# Mutating a nanobody against a DUF2653 family protein

The target was a DUF2653 family protein from Ammoniphilus, possibly just one domain of it, and the binder was a nanobody (VHH) of 118 residues.

Target sequence: MKLIKDYSNAYDLASEIAEELAVQFNCQRPVEFDYDRFEKPGDIRFTFVLDGMEIETYYSSLVERYNTVVQFVHSFKQATS

Starting nanobody: QVQLVESGGGLVQAGGSLRLSCVVSGSFSRFIGTGWYRQAPGKQRELVAAIAHLGRTNYVDSVKGRFTISKDNAKKTVYLQMNSLKPEDTADYFCNLEAYDGGVLEVWGQGTQVTVSS

Here is the predicted structure of the unmutated complex.
């Protein structure tokens, strides 16, 4: 299972998170995403759109708190169920 | 390949306005984001304004309320409306594109000079 810190770019990481979110939340449409480095220089802000709800997280938070995308998404789902 | 061409720079008096344009040519699988950067002599290039795929915009504090970034997808053009210009806005302005096409790519234009006189 691939570690969050081992993704080579932000797009691939965000894409994997969006795919796992769609699976875990049974989304009818693909989860849209963006990312940028403007709010916190030296970090990456990720934004996902999930059935009209906006989810925001940072690369630094992801690598600090989780090992894998699946672990993050399961933790997020538990917190919002 | 993907190319960016900036235009709209020039000499303007303080308090004036300019509109920069960045025309994108070529193709890529997915737009990620685009922005305007500036570089004054002897300084590092700094972000001025950016707009992302989902429409989120960001500005450096020194231009908030004065500059507006926008895009026209049909014309493949990114704009920077610059109002209430100040001498400290004098710089070479560069358009940047981040896109996905089998991998992440970043493209820069060659720049357009903005000079604001007092």
């Amino acid at each position: 299972m691939k570690l969050i810190k081992d993704y080579s770019n932000a797009y691939d990481l965000a894409s994997e998170i969006a795919e796992e979110l769609a699976v875990q939340f049974n989304c009818q449409r693909p989860v849209e995403f963006d990312y940028d480095r403007f709010e916190k220089p030296g970090d990456i802000r990720f934004t996902f759109v999930l059935d009209g709800m906006e989810i925001e997280t940072y690369y630094s938070s992801l690598v600090e708190r989780y090992n894998t995308v699946v672990q993050f998404v399961h933790s997020f789902k538990q917190a919002t169920s | 390949q993907v190319q960016l061409v900036e235009s709209g720079g020039g000499l303007v008096q303080a308090g004036g306005s300019l509109r920069l344009s960045c025309v994108v040519s070529g193709s890529f699988s997915r737009f990620i984001g685009t922005g305007w950067y500036r570089q004054a002599p002897g300084k590092q290039r700094e972000l001025v304004a950016a707009i992302a795929h989902l429409g989120r915009t960001n500005y450096v504090d020194s231009v908030k309320g004065r500059f507006t970034i926008s895009k026209d997808n049909a014309k493949k053009t990114v704009y920077l409306q610059m109002n209430s210009l100040k001498p400290e806005d004098t710089a070479d302005y560069f358009c940047n594109l981040e896109a996905y096409d089998g991998g992440v790519l970043e493209v820069w234009g060659q720049g357009t000079q903005v000079t604001v006189s007092s």

All structures and outcomes here were computed, and none was tested by experiment. Residues are numbered sequentially along each chain, without an antibody numbering scheme.

The site centered on the target's E32 to E39, a stretch that runs from a loop through a strand (F33 to D36) into another loop. It also took in the helical residues Y11 and D12, nearby N9, and the strand residues R45, T47, V49, E54 and E56. This surface mixes aromatic rings with many charged groups, most of them acidic.

In the starting model, the binder's CDR1 lay against the target's Y11, F33 and Y35, and CDR2 ran along E32 to D34. CDR3 reached the target's N9, Y11 and Y35, while the binder's L47, A50 and N58 gathered around target F38. Each round made one mutation in the running best, initially the starting nanobody.

## Round 1: Y100P

For binding to the target, Y100P was predicted to be harmful. The binder's Y100, in CDR3, had rested against target Y11, and with proline there the complex could not be modelled with confidence. Proline removes the aromatic ring and restricts the backbone, and either change could have unsettled the loop.

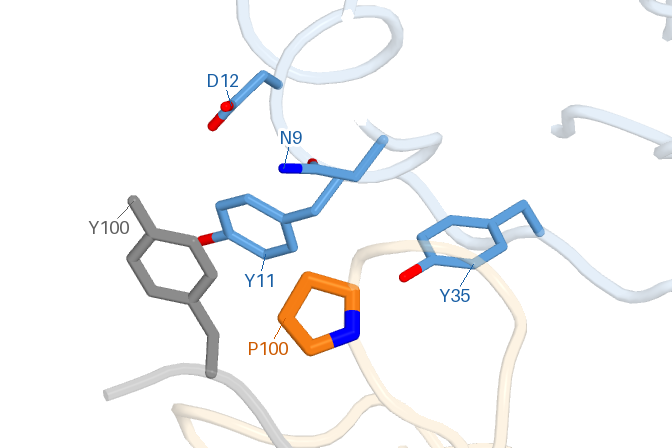
Y100P, overlaid on the earlier design's pose near target Y11 and D12, with the old side chain in gray, the new one in orange and target residues in blue. Only one of the repeated predictions is pictured each time, with dashes for its possible hydrogen bonds; the text counts only contacts that most of the models share.

## Round 2: Y100N

Set against the running best, Y100N came off worse in predicted binding. Again no reliable pose emerged. Asparagine leaves the backbone flexible but offers little surface to lay against target Y11, so the two failures together pointed to the missing tyrosine side chain more than to proline's rigidity.

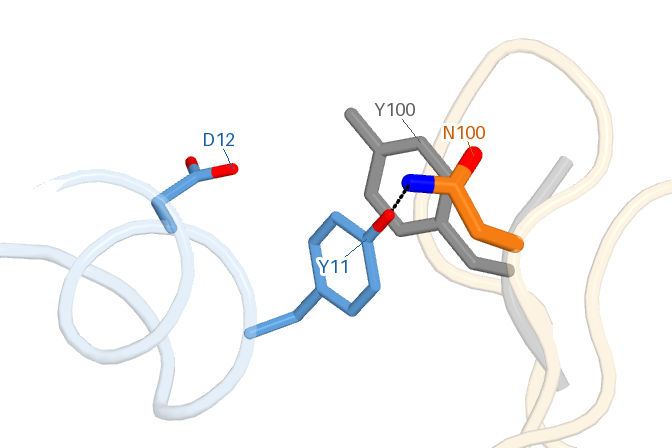
Y100N beside target Y11 and D12.

## Round 3: L54H

With L54H in the binder, the complex was expected to be less stable. The leucine, in CDR2, had packed along target E32, F33 and D34 while its backbone hydrogen-bonded to D34. The histidine variant's placement was uncertain. A polar ring may have been a poor substitute where a hydrocarbon side chain had covered the strand.

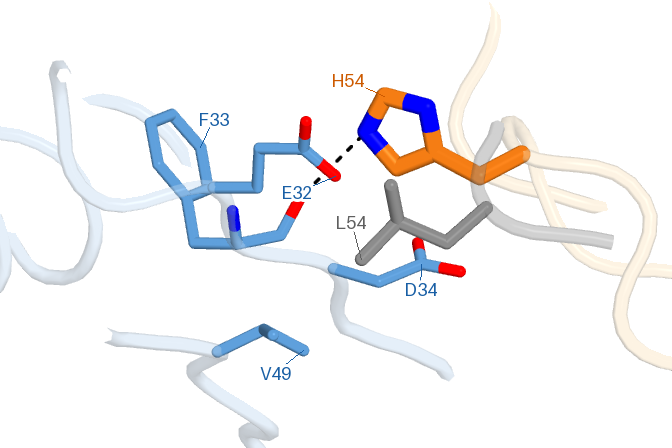
L54H near target E32, F33, D34 and V49.

## Round 4: H53Y

Once H53Y was introduced, the binder was predicted to hold the target more tightly. The binder's H53, also in CDR2, had contributed only a backbone hydrogen bond to target D34. Tyrosine kept it and added a hydrogen bond to target E32. Its longer reach and its hydroxyl, a good donor for a carboxylate, plausibly suited this acidic edge. H53Y was carried forward.

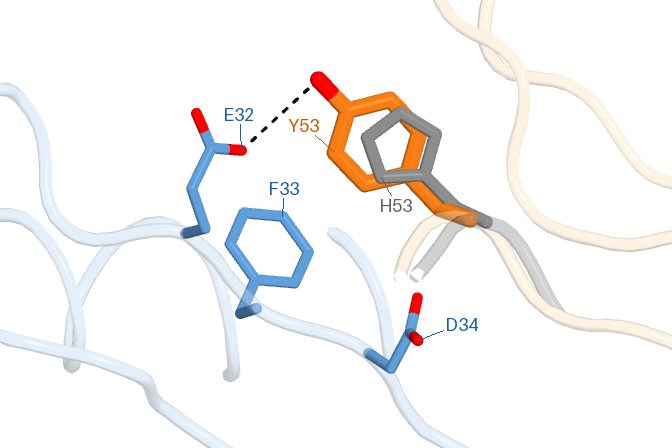
H53Y beside target E32, F33 and D34.

## Round 5: N58I

The affinity of the N58I variant was estimated to be close to that of the running best. Asparagine at this CDR2 position had touched target F38 and hydrogen-bonded to target R45. Isoleucine stayed against F38 and gave up the hydrogen bond, packing on target D36 instead. The trade of a polar contact for a nonpolar one seemed to cancel out, and N58 was retained.

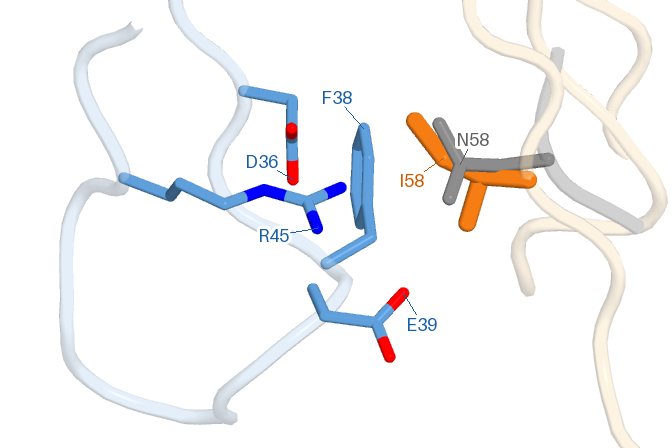
N58I among target D36, F38, E39 and R45.

## Round 6: L54F

L54F was predicted to benefit binding. Phenylalanine preserved the leucine's packing on target E32, F33 and D34 and the backbone hydrogen bond to D34, and it also reached target T47 and V49. The methyl groups of threonine and valine make a natural seat for a nonpolar ring, which probably explained the gain.

Next door, the binder's Y53 lost its hydrogen bond to target E32 and leaned on D34, so a design could improve without that bond. L54F joined H53Y in the running best.

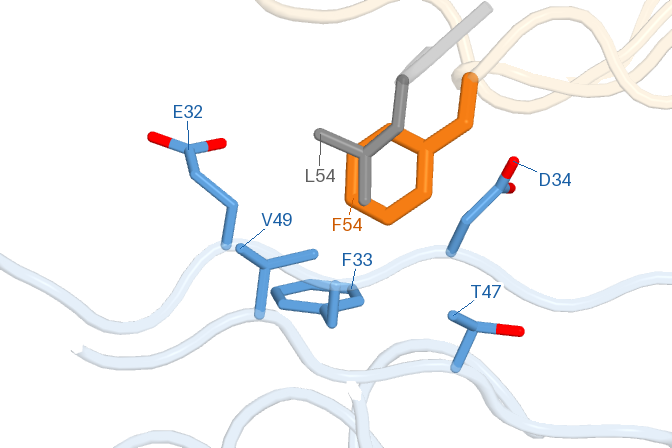
L54F with target E32, F33, D34, T47 and V49.

## Round 7: A52T

Between A52T and the running best, the computed advantage in binding went to the variant. The CDR2 alanine had only grazed target D34, Y35 and D36. Threonine hydrogen-bonded to D34 and packed against D36, suggesting that a small side chain with a hydroxyl fitted well beside these aspartates.

Other contacts shifted too. The binder's R56 left target R45 and formed a hydrogen bond to target T47 and a salt bridge to target E54, while binder E98 paired with target R37. Packing of binder Y53 on target D34 and of binder V104 on target Y11 was lost. The gain may therefore have been partly indirect. A52T was kept.

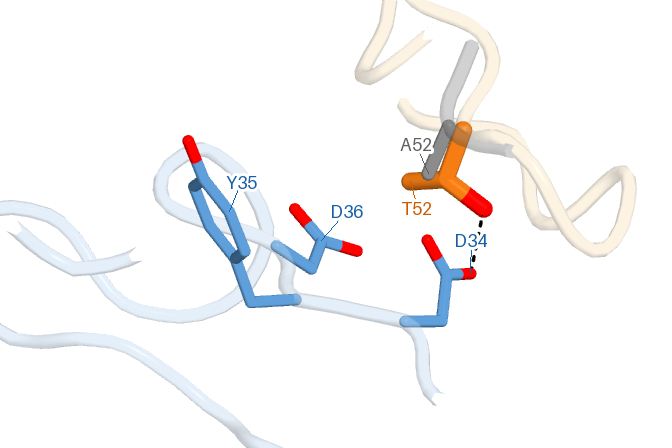
A52T next to target D34, Y35 and D36.

## Round 8: N96F

When the binder acquired N96F, the complex was predicted to become more stable. Asparagine at this CDR3 position had scarcely reached target R37. Phenylalanine packed against target F38, and probably helped by enclosing that ring more fully in nonpolar surface.

Elsewhere, the binder's R30 gained a hydrogen bond to target Y11, and its T52 and R56 settled against target D34 and T47, respectively. Binder V104 lost touch with target N9. The running best now carried A52T, H53Y, L54F and N96F.

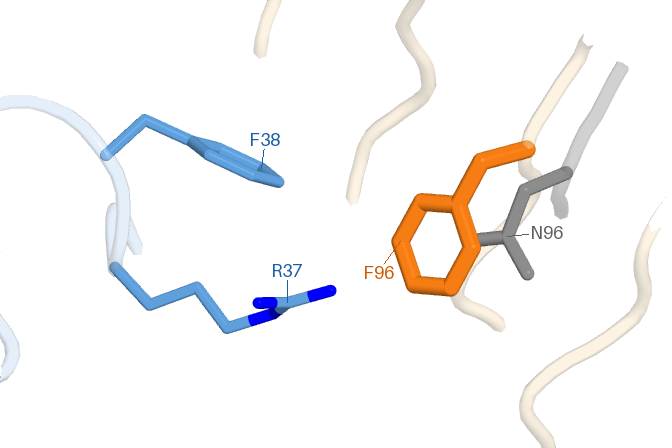
N96F near target R37 and F38.

## Round 9: F54Y

With F54Y in place, the binder was predicted to grip the target far more loosely. Tyrosine still lay along target E32 to D34 and kept the backbone bond to D34, but it no longer touched target T47 or V49. It hydrogen-bonded to target E32, while the binder's Y53, which had regained its own bond to E32, lost it again. The added hydroxyl seemed to draw the ring off its nonpolar seat, at a cost the new hydrogen bond did not repay.

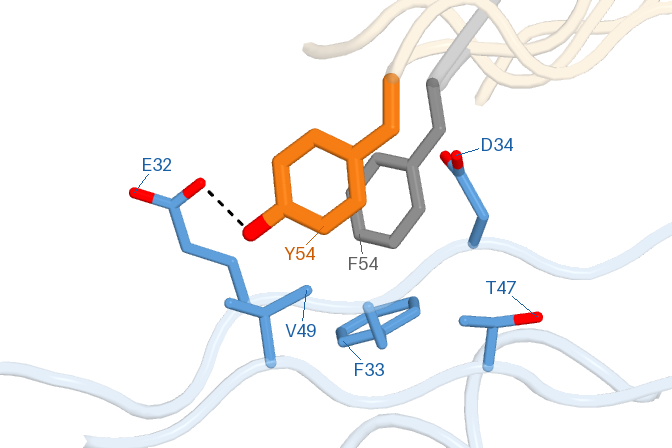
F54Y with target E32, F33, D34, T47 and V49.

## Round 10: F54V

The estimated affinity of the F54V variant was far below that of the running best, and the model gave no dependable pose. Valine is nonpolar, but it is short and branches close to the backbone. It probably could not span the distance from target F33 to T47 and V49 as the binder's phenylalanine had. Hydrophobicity alone appeared insufficient here.

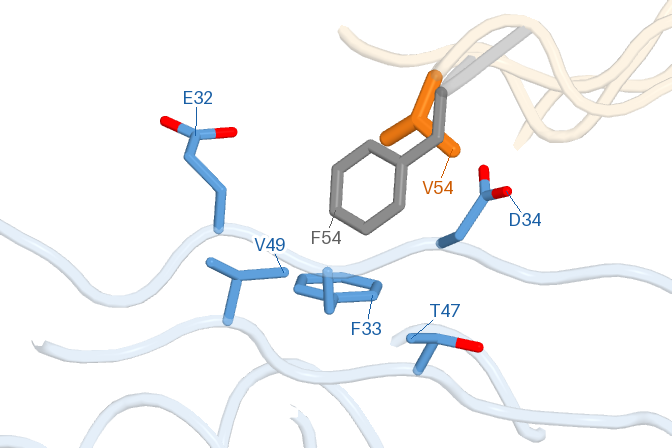
F54V, overlaid on the earlier design's pose, near target E32 to D34, T47 and V49.

## Round 11: E98W

E98W was predicted to do great harm to binding. The binder's E98, in CDR3, had lain against target R37 and formed a salt bridge with it. With tryptophan, the binder could not be placed confidently. The mutation removed the complementary charge and added considerable bulk, and this one variant could not separate those effects.

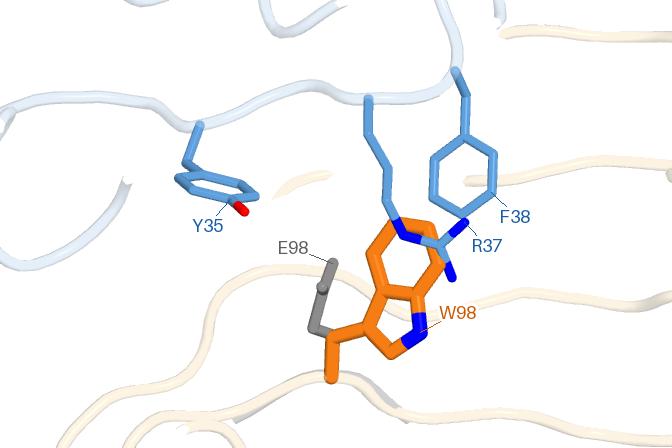
E98W, overlaid on the earlier design's pose, near target Y35, R37 and F38.

## Round 12: Y100I

Y100I lost to the running best in predicted binding. By now the binder's Y100 packed on target Y11 and D12 and hydrogen-bonded to D12. Isoleucine kept only the contact with Y11. Binder V104 returned to target N9, but the hydrogen bonds from binder R30 to target Y11 and from binder Y53 to target E32 disappeared, as did the packing of binder T52 on target D34.

Proline, asparagine and isoleucine had all fallen short. Tyrosine's combination of a broad ring and a distant hydroxyl was the likely reason.

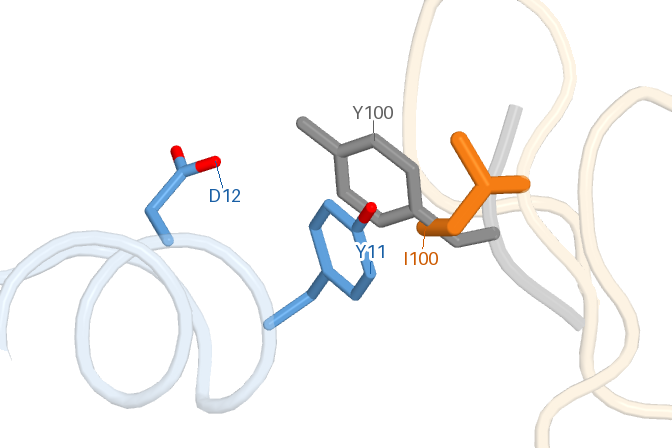
Y100I beside target Y11 and D12.

## Round 13: Y53E

Given Y53E, the complex was expected to lose stability. Glutamate kept the backbone hydrogen bond to target D34 but not tyrosine's bond to target E32. It also placed a negative charge near those acidic residues, where repulsion was likely. Farther along CDR2, the binder's R56 lost its salt bridge to target E54 and moved against target R45.

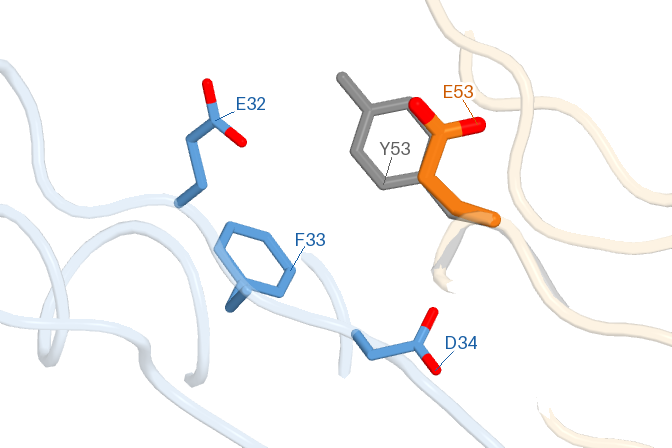
Y53E beside target E32, F33 and D34.

## Round 14: F54H

After F54H, the binder's modelled hold on the target was much weaker. Histidine hydrogen-bonded to target E32 and D34 and retained the backbone bond, but its packing shrank to D34 alone, leaving F33, T47 and V49. The binder's Y53 lost its hydrogen bonds to target E32 and D34, and binder R30 lost its bond to target Y11, although binder V104 touched target N9 again.

As with tyrosine, new polar contacts at binder position 54 apparently could not replace nonpolar packing.

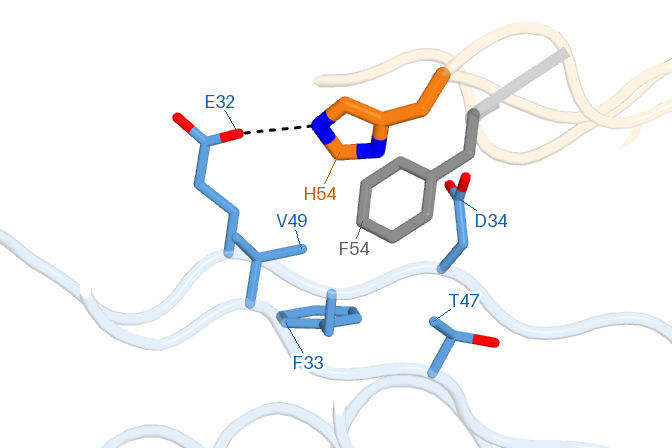
F54H with target E32, F33, D34, T47 and V49.

## Round 15: F96V

The F96V variant's affinity was estimated to be lower than that of the running best. The binder's F96 had packed on target F38, whereas valine made no persistent contact with the target. Like the original asparagine, it was presumably too short to reach the ring.

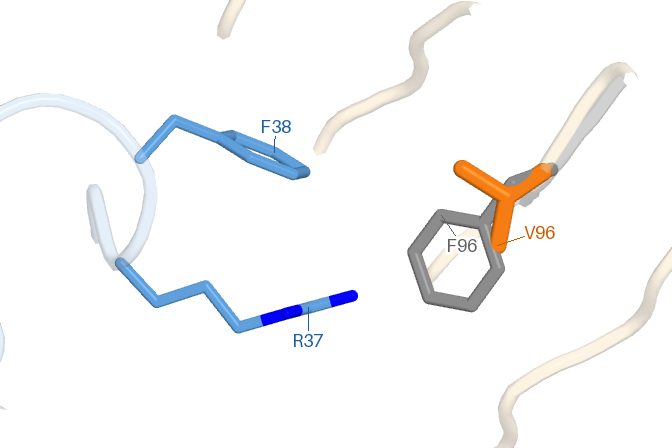
F96V near target R37 and F38.

## Round 16: F96W

For binding, F96W was predicted to make little difference. Tryptophan maintained the contact with target F38 and extended to target R37. The binder's R30 and V104 gained packing on target F33 and N9, respectively. Against that, binder R30 and Y53 lost their hydrogen bonds to target Y11 and E32, and binder T52 no longer packed on target D34. Either aromatic side chain seemed able to serve here, and F96 stayed.

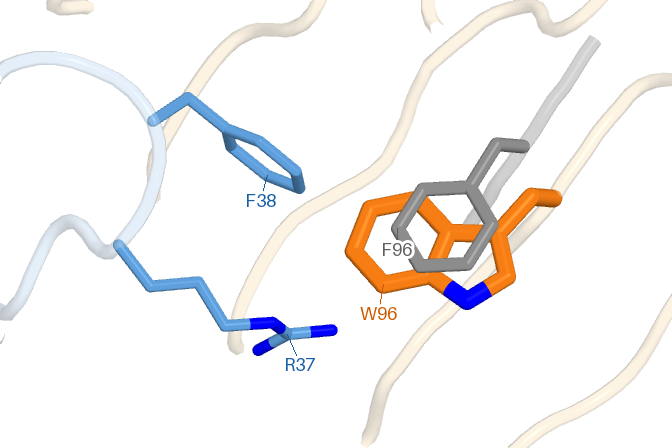
F96W near target R37 and F38.

## Round 17: F54E

In predicted binding, the running best had a large advantage over F54E. No trustworthy pose was found for the variant. Glutamate took away the ring that had covered target F33, T47 and V49 and put a carboxylate near target E32 and D34. Lost packing and charge repulsion probably both contributed.

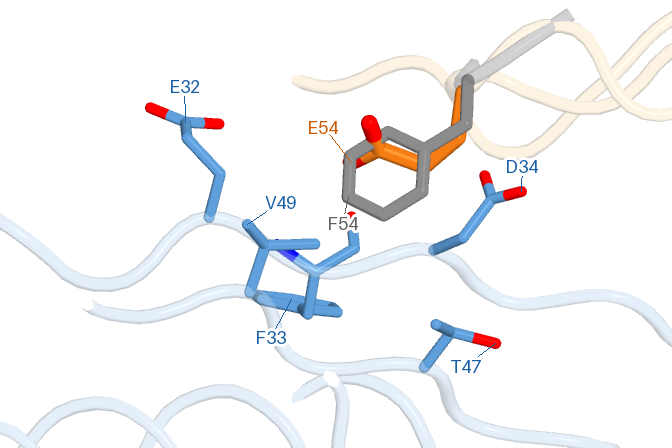
F54E, overlaid on the earlier design's pose, near target E32 to D34, T47 and V49.

## Round 18: R30L

With R30L, the complex was computed to be far less stable. The binder's R30, in CDR1, had hydrogen-bonded to target Y11 and to the backbone of target F33. Leucine's side chain can make no hydrogen bonds, and the variant's position on the target was left unresolved. Arginine's long reach and donor groups may have tied the helix and strand sides of the interface together, and its positive charge may have suited the acidic surroundings.

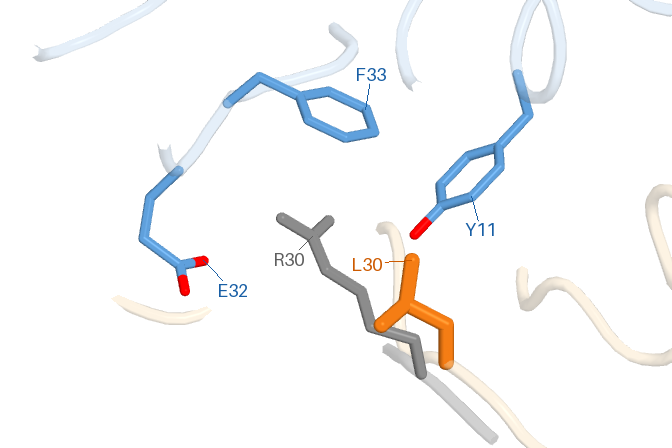
R30L, overlaid on the earlier design's pose, near target Y11, E32 and F33.

## Round 19: Y53S

Once Y53S was made, the binder was predicted to bind much more loosely. Serine hydrogen-bonded to target D34, but tyrosine's bond to target E32 and the backbone bond to D34 were gone. The binder's R56 parted from target T47, and binder Y100 lost its hydrogen bond to target D12. New contacts from binder E98 to target Y35 and from binder V104 to target N9 did not compensate. A hydroxyl alone was evidently not enough, and tyrosine's size may have helped hold CDR2 in position.

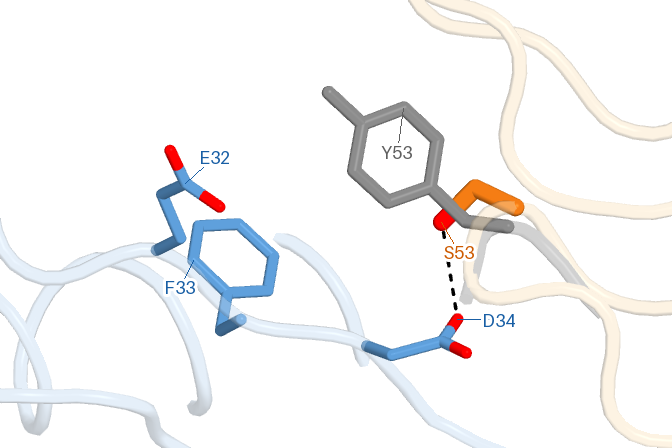
Y53S beside target E32, F33 and D34.

## The resulting design

The best design overall was the one reached in round 8, carrying A52T, H53Y, L54F and N96F. Its predicted binding was far better than that of the starting nanobody, and its interface was modelled with confidence.

Final nanobody: QVQLVESGGGLVQAGGSLRLSCVVSGSFSRFIGTGWYRQAPGKQRELVAAITYFGRTNYVDSVKGRFTISKDNAKKTVYLQMNSLKPEDTADYFCFLEAYDGGVLEVWGQGTQVTVSS

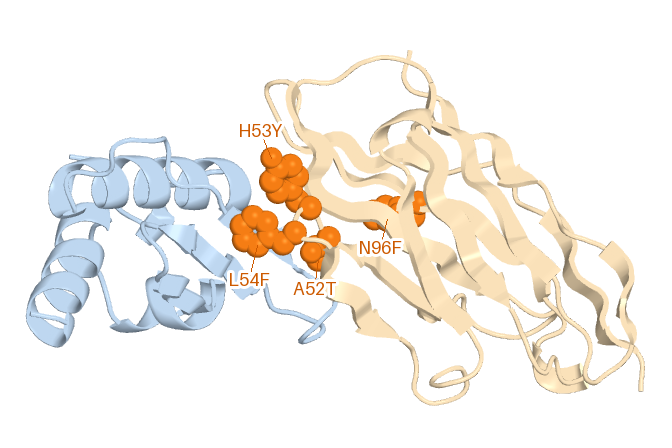
The whole final complex, with the target in pale blue, the binder in pale orange and the side chains that differ from the start as orange spheres.

## What this target wants from a binder

Along the target's E32 to D36, the predictions favored a CDR2 with backbone hydrogen bonds to D34, a threonine at binder position 52 and a tyrosine at 53. Above all, they favored phenylalanine at binder position 54, a large nonpolar ring that reached target T47 and V49. Leucine did less well there, and valine, tyrosine, histidine and glutamate did far worse than phenylalanine.

Around target F38, the predictions favored an aromatic residue at binder position 96, either phenylalanine or tryptophan. The binder's framework residues Y37 and L47, together with A50 and N58, completed that enclosure, and position 58 tolerated isoleucine. At target Y11 and D12, tyrosine was preferred at binder position 100, with binder I32 also packing on target Y11 and Y35.

The predictions also favored keeping the binder's R30, which hydrogen-bonded to target Y11 and the F33 backbone, and its E98, which paired with target R37, though only one replacement was tried for each. Binder R56 formed salt bridges with target E54 and E56 but was never varied. The changes to avoid, by these predictions, were acidic side chains near target E32 and D34, small residues in place of the contacting aromatic rings, and hydrogen bonds gained at the expense of the packing on target T47 and V49.